Student: The target is a STAS/SEC14 domain-containing protein from Microscilla marina.

Target sequence: MLYELIWLPNTANMSEDDYKIAMLSDQNKLFNNYDVVNFLLLDNRDFLMTMSPELQEWSAKEITSEVMEANPQLKIALVVSQDIFSRVSVSQAVEEDETMDRVTHYFENKEEAYDWILSHHKKHNFS

Starting nanobody, numbered sequentially: QVQLQESGGGLVQAGGSLRLSCAASGRTDIIAAVGWFRQAPGKEREFVAAVRWNLGTTYYADSVKGRFTISRDNAKNTVFLQMNSLKPEDTAVYYCAGGLSISGYGRASGYRYWGKGTQVTVSS

Predicted starting complex, target first:
Amino acid sequence: MLYELIWLPNTANMSEDDYKIAMLSDQNKLFNNYDVVNFLLLDNRDFLMTMSPELQEWSAKEITSEVMEANPQLKIALVVSQDIFSRVSVSQAVEEDETMDRVTHYFENKEEAYDWILSHHKKHNFS
Amino acid sequence: QVQLQESGGGLVQAGGSLRLSCAASGRTDIIAAVGWFRQAPGKEREFVAAVRWNLGTTYYADSVKGRFTISRDNAKNTVFLQMNSLKPEDTAVYYCAGGLSISGYGRASGYRYWGKGTQVTVSS
């Protein structure tokens, strides 16, 4: 099962509290609607916020670890932000959790991310 | 905003049981954990029990393990505290609290939203 999180434009000045609220709400939606998630697609192209070190740590401990605890086979496709500072701060947040870092793959565009996801779902239909 | 409302408090004899309820309303989609705390007169607010909103994992203070059970009814956005084998030292105002973090479940400072409390009095 694939879950997509897509950031809307105009996030450059989003407060850290607003970020936490958005992530908690999205996590709740994930748990309410899905029994198992195998792929998480994070579309960060319009994610323009630069995450502080404290927010990076919060995200890893409070969001990522809970989703991964419930979904131990999870793989993450992350479409990178168009903003270099946001992009770097997000990669730092991913690096806060060694397990998340190991399962996260970075892409410049959504098409490449989808191709990667599909290649990991492919089964031998004729063998 | 999250609103929390406790109910089920009252007067009970030692050895008796009570069940507290905490009804959550408003932005319940942002709750990461719900906890119960209690405060006796002249004492600091102390942790009693907590439950992770999404995964349902439970935590208990040592003083209540084996006697109290916390649970969540996902369909009703309601958290319960079943209190059995009550003792006079359990007498306190009991507070339901909602937090945005699971890592701070045992500390009052880890919770942003609080109910107004319900009195539990255990007589000998």

Tutor: Every structure and every effect on binding here comes from a computer prediction rather than a measurement.

Student: What does G104D do in the binder's CDR3?

Tutor: Predicted affinity rises. Neither glycine nor aspartate makes steady contact with the target here, so there is no direct explanation. Elsewhere, binder Ile102 gains packing against target Glu62, while binder Asp29 stops packing against target Ser25. This design becomes the parent sequence, on which further swaps are made.

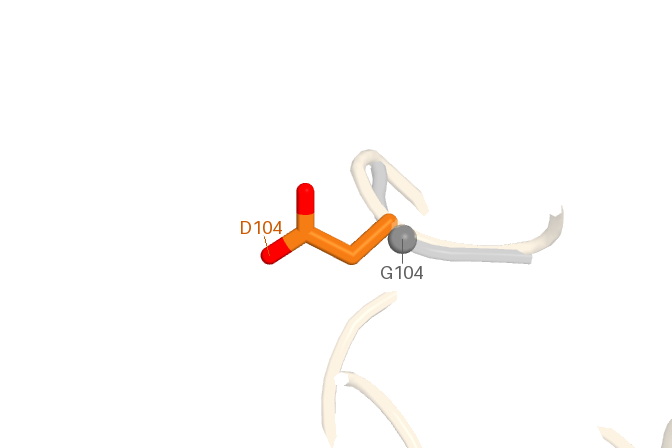
G104D, with no target residue near enough to draw; close-ups show old side chains in gray, new ones in orange and target residues in blue. Each close-up shows one of several predicted models, with close polar atoms joined by dashes; the text goes by what most predictions agree on, which may be fewer bonds.

Student: What about N54Y in CDR2?

Tutor: Predicted affinity falls. Binder Asn54 hydrogen-bonds to target Asn28 and Glu66 and rests against Phe31. Tyrosine keeps the Asn28 bond and packs more widely, but loses the Glu66 bond, and binder Leu55 comes off Phe31. The extra packing apparently cannot repay those losses, so Asn54 stays.

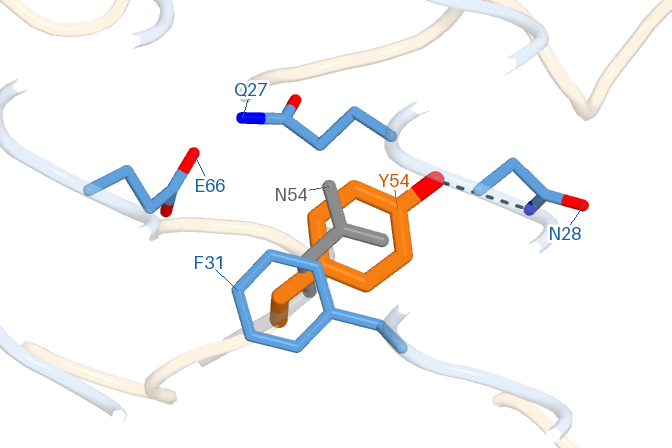
N54Y beside target Gln27, Asn28, Phe31 and Glu66.

Student: And R52S, S103R and R112T together?

Tutor: Predicted affinity falls sharply. In the parent sequence, Arg52 forms salt bridges with target Glu66 and Glu69, Ser103 hydrogen-bonds to target Glu62, and Arg112 pairs with target Asp17. The design has no reliable placement, perhaps because all these links to acidic residues are disturbed at once.

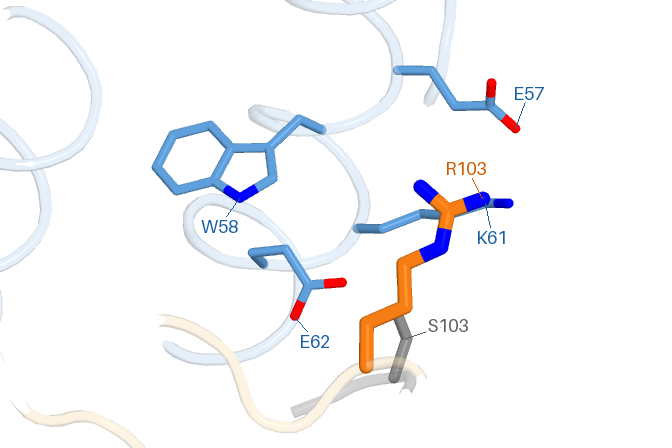
S103R, laid onto the parent's pose, with target Glu57, Trp58, Lys61 and Glu62.

Student: How does N54S fare?

Tutor: It brings a large fall in predicted affinity, with no trustworthy pose. Serine is polar, but it may be too short to reproduce asparagine's bonds to target Asn28 and Glu66.

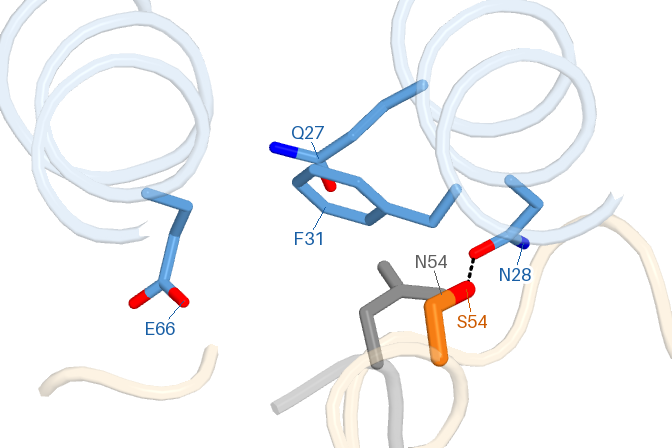
N54S near target Gln27, Asn28, Phe31 and Glu66.

Student: And N54L?

Tutor: Predicted affinity falls steeply, and the binder's position becomes uncertain. Leucine is close to asparagine in size and might suit target Phe31, but its side chain cannot hydrogen-bond. With serine and tyrosine, this suggests the site needs both a particular reach and polarity.

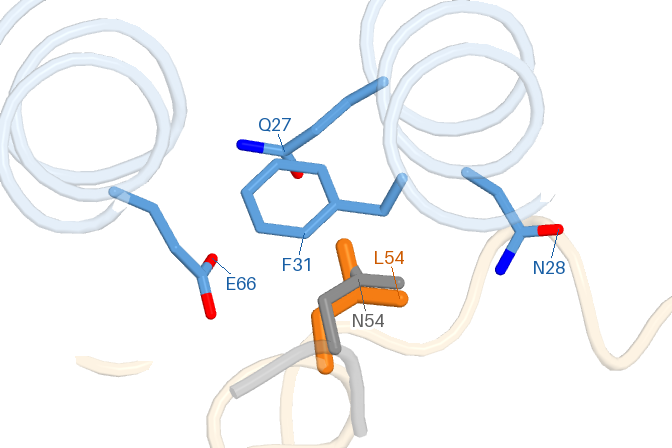
N54L with target Gln27, Asn28, Phe31 and Glu66.

Student: What if N54L comes with S103V and R112N?

Tutor: Again predicted affinity falls far, without a dependable pose. Valine lacks the hydroxyl that bonds to target Glu62, and asparagine lacks the charge that pairs with target Asp17. Since N54L is so costly alone, we cannot tell what those swaps add.

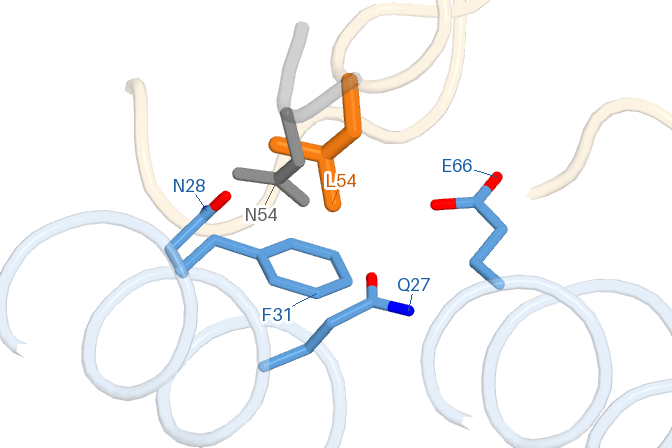
N54L from this combination, with target Gln27, Asn28, Phe31 and Glu66.

Student: What happens with I31L, L100W and G110V?

Tutor: Predicted affinity rises. Binder Leu100 touches only target Leu24, whereas tryptophan spreads across Asp17, Lys20, Ile21 and Leu24 and makes a backbone hydrogen bond with target Trp58. Binder Ser101 shifts its hydrogen bond from target Glu62 to Trp58, and binder Ile30 settles against target Ile21, although binder Ile102 loses its packing on Glu62 and Glu66.

A broad ring covering the helix face is the likeliest cause, since binder positions 31 and 110 make no steady contact before or after, but no design isolates it. All three swaps enter the parent sequence.

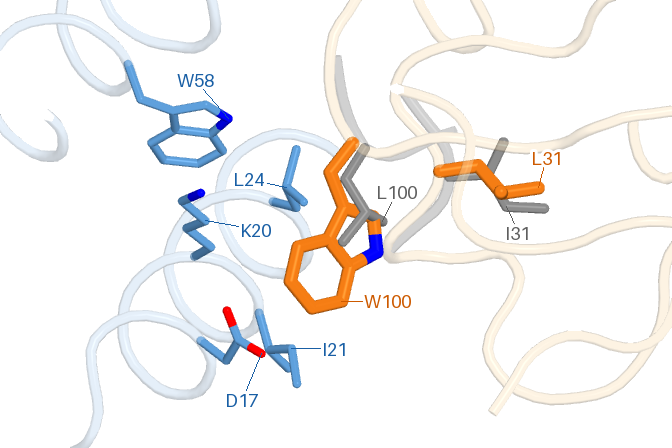
L100W and I31L with target Asp17, Lys20, Ile21, Leu24 and Trp58.

Student: How about I30G, R52H and S103Y?

Tutor: Predicted affinity falls heavily, and no convincing pose emerges. Glycine removes the side chain resting on target Ile21, histidine is short and mostly neutral for pairing with target Glu66 and Glu69, and tyrosine may crowd target Glu62. Any of these could contribute.

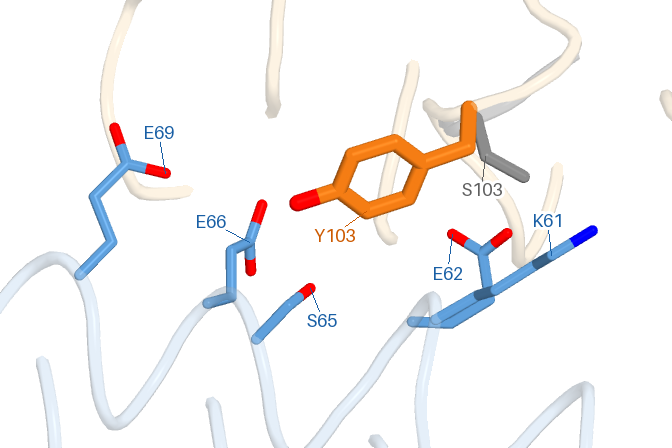
S103Y, laid onto the parent's pose, with target Lys61, Glu62, Ser65, Glu66 and Glu69.

Student: What does R52Y do by itself?

Tutor: That swap alone makes predicted affinity fall sharply. The binder cannot be placed reliably, plausibly because a neutral ring cannot replace arginine's salt bridges to target Glu66 and Glu69.

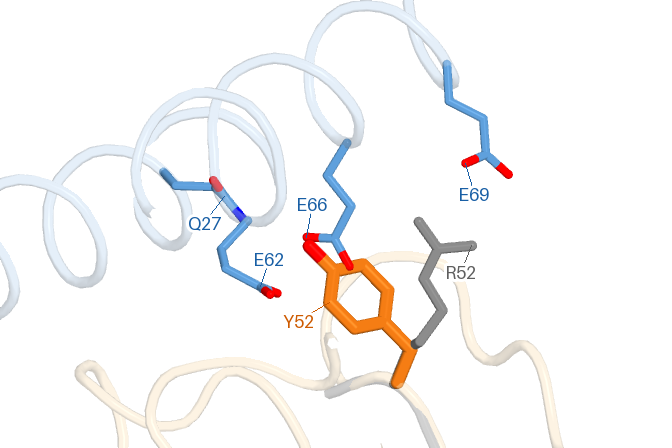
R52Y, laid onto the parent's pose, with target Gln27, Glu62, Glu66 and Glu69.

Student: And R52K, N54V and L55K, all in CDR2?

Tutor: The fall in predicted affinity is large. Binder Lys52 keeps the salt bridge to target Glu66 but not Glu69. Binder Val54 touches target Asn28 and Phe31 without asparagine's hydrogen bond, and binder Lys55 stays against Phe31 but loses leucine's contact with Glu66. New backbone hydrogen bonds from binder Asp29 and Leu31 to Asn28 apparently do not compensate.

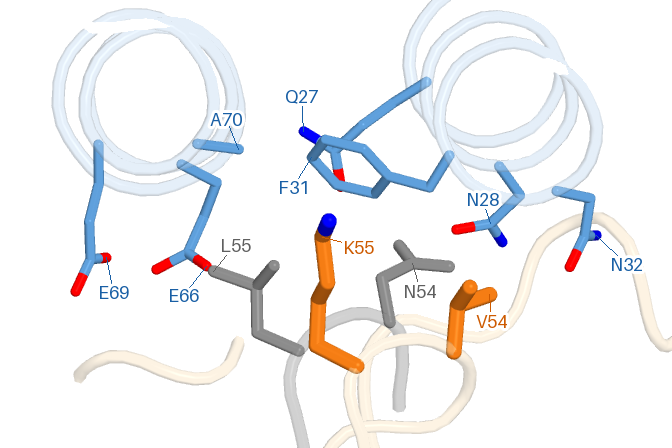
L55K and N54V with target Gln27, Asn28, Phe31, Asn32, Glu66, Glu69 and Ala70.

Student: What about R52K with I30T and I102T?

Tutor: Here predicted affinity falls. Binder Lys52 again misses target Glu69, and binder Thr30 only grazes target Ile21 and Leu24. Binder Thr102 adds a hydrogen bond to target Glu62, and binder Asn54 adds one to target Gln27. The lost salt bridge and weaker packing may outweigh both, though the swaps cannot be separated.

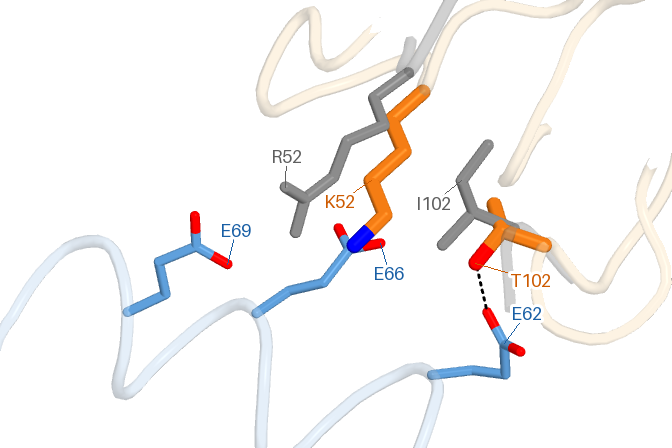
R52K and I102T with target Glu62, Glu66 and Glu69.

Student: How does I30M compare with the parent sequence?

Tutor: Its predicted affinity falls. Methionine lies against target Ile21 just as isoleucine does, and binder Asp29 even gains packing on target Ser25, so the contacts do not explain it. Methionine's greater flexibility is one possible cost.

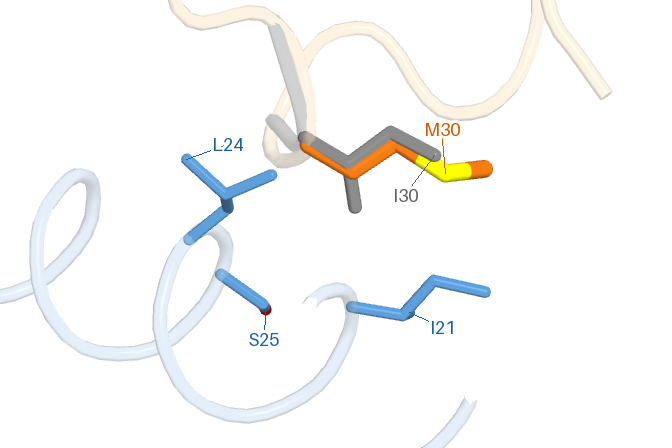
I30M beside target Ile21, Leu24 and Ser25.

Student: And N54F, W100L and A108P?

Tutor: Predicted affinity falls a long way, leaving no credible pose. Phenylalanine cannot make asparagine's bond to target Asn28, and leucine gives up tryptophan's broad surface. Binder Ala108 has no steady contact, but proline could reshape its loop. Each swap's share is unknown.

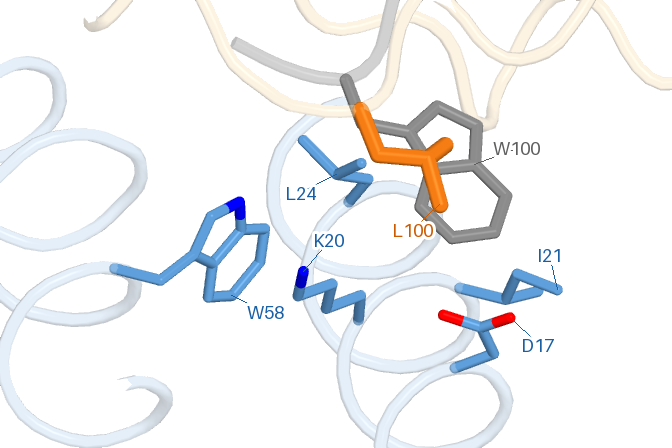
W100L with target Asp17, Lys20, Ile21, Leu24 and Trp58.

Student: What does S103T do?

Tutor: Predicted affinity falls steeply, and the pose is unresolved. Binder Ser103 holds target Glu62 through both backbone and side-chain hydrogen bonds. Threonine retains a hydroxyl, so its added methyl may crowd the site or disturb the loop geometry those bonds need.

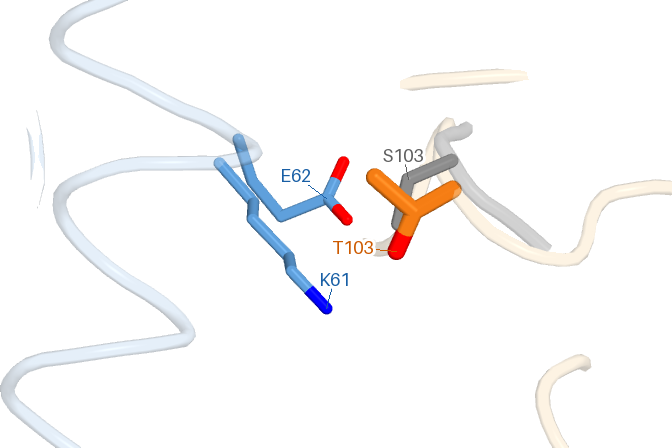
S103T, laid onto the parent's pose, with target Lys61 and Glu62.

Student: What about R27L in CDR1?

Tutor: There is a large fall in predicted affinity. Binder Arg27 only brushes target Ile21 and Ser25, leucine makes no steady contact, and binder Asn54 regains a bond to target Glu66. These small changes do not account for so large an effect.

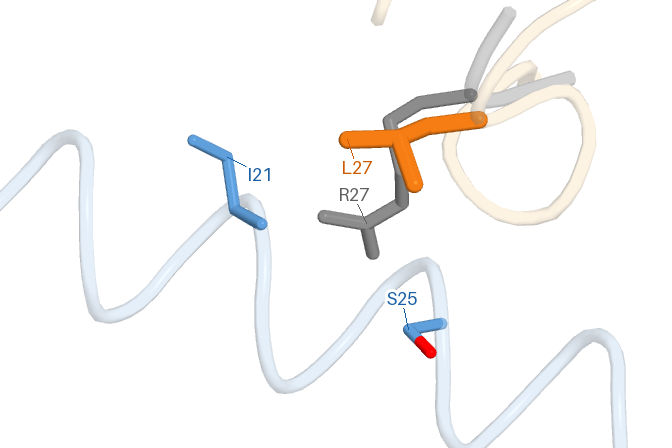
R27L near target Ile21 and Ser25.

Student: How do L55R, S103N and R112S fare?

Tutor: Predicted affinity falls sharply, with no reliable placement. The swaps replace the leucine lying against target Phe31 and Glu66, the serine bonded to target Glu62, and the arginine paired with target Asp17. Removing that arginine might ease repulsion from nearby target Lys20, but any such benefit is outweighed.

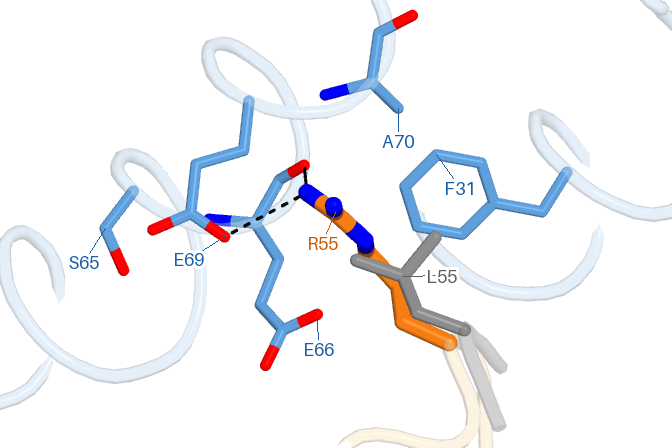
L55R with target Phe31, Ser65, Glu66, Glu69 and Ala70.

Student: And R52L, I102V and S103D?

Tutor: Predicted affinity falls far, and the pose is again uncertain. Leucine cannot form salt bridges with target Glu66 and Glu69, while aspartate would put a negative charge beside target Glu62. Valine could in principle keep binder Ile102's backbone bond to Glu62, but its own effect is unknown.

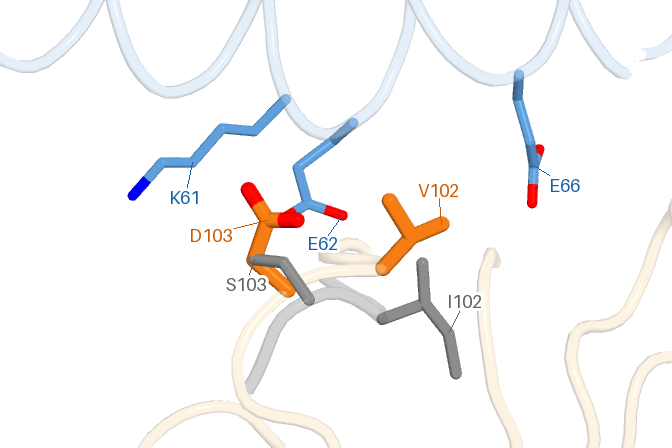
S103D and I102V, laid onto the parent's pose, with target Lys61, Glu62 and Glu66.

Student: Which design comes out best overall?

Tutor: The one carrying I31L, L100W, G104D and G110V. Its predicted affinity is far above the starting nanobody's, and its modelled interface is moderately confident.

Final sequence: QVQLQESGGGLVQAGGSLRLSCAASGRTDILAAVGWFRQAPGKEREFVAAVRWNLGTTYYADSVKGRFTISRDNAKNTVFLQMNSLKPEDTAVYYCAGGWSISDYGRASVYRYWGKGTQVTVSS

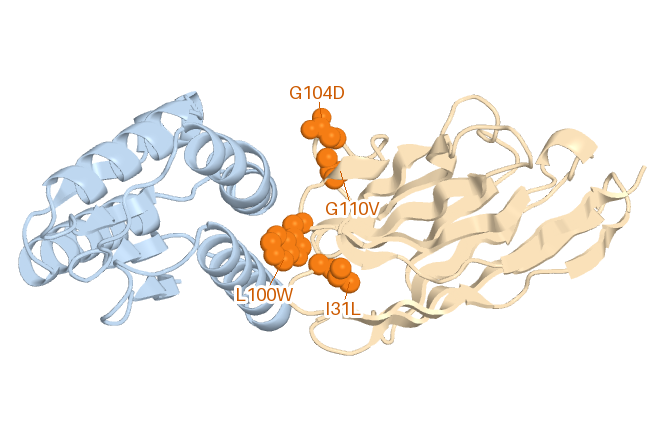
The final complex, with the target in pale blue, the binder in pale orange and side chains that differ from the start as orange spheres.

Student: So what does this target want from a binder?

Tutor: The predictions favor closely fitted polar partners for its acidic helix: binder Arg52 reaching both Glu66 and Glu69, and a small Ser103 bonding to Glu62 alongside binder Ile102's backbone. On the other helix, they favor binder Asn54 bonding to target Asn28, with a nonpolar Leu55 against target Phe31. A broad aromatic at binder position 100 appears to suit the target's Ile21 and Leu24 patch, flanked by binder Ile30 and by Arg112 pairing with target Asp17. Support for positions 55, 100 and 112 comes only from contacts and combined swaps.

They also favor keeping binder Arg27 and Asp104, for reasons the contacts leave open. They disfavor removing the charge at 52, replacing the amide at 54 or enlarging 103, and even mild-looking swaps such as S103T and I30M lower predicted affinity.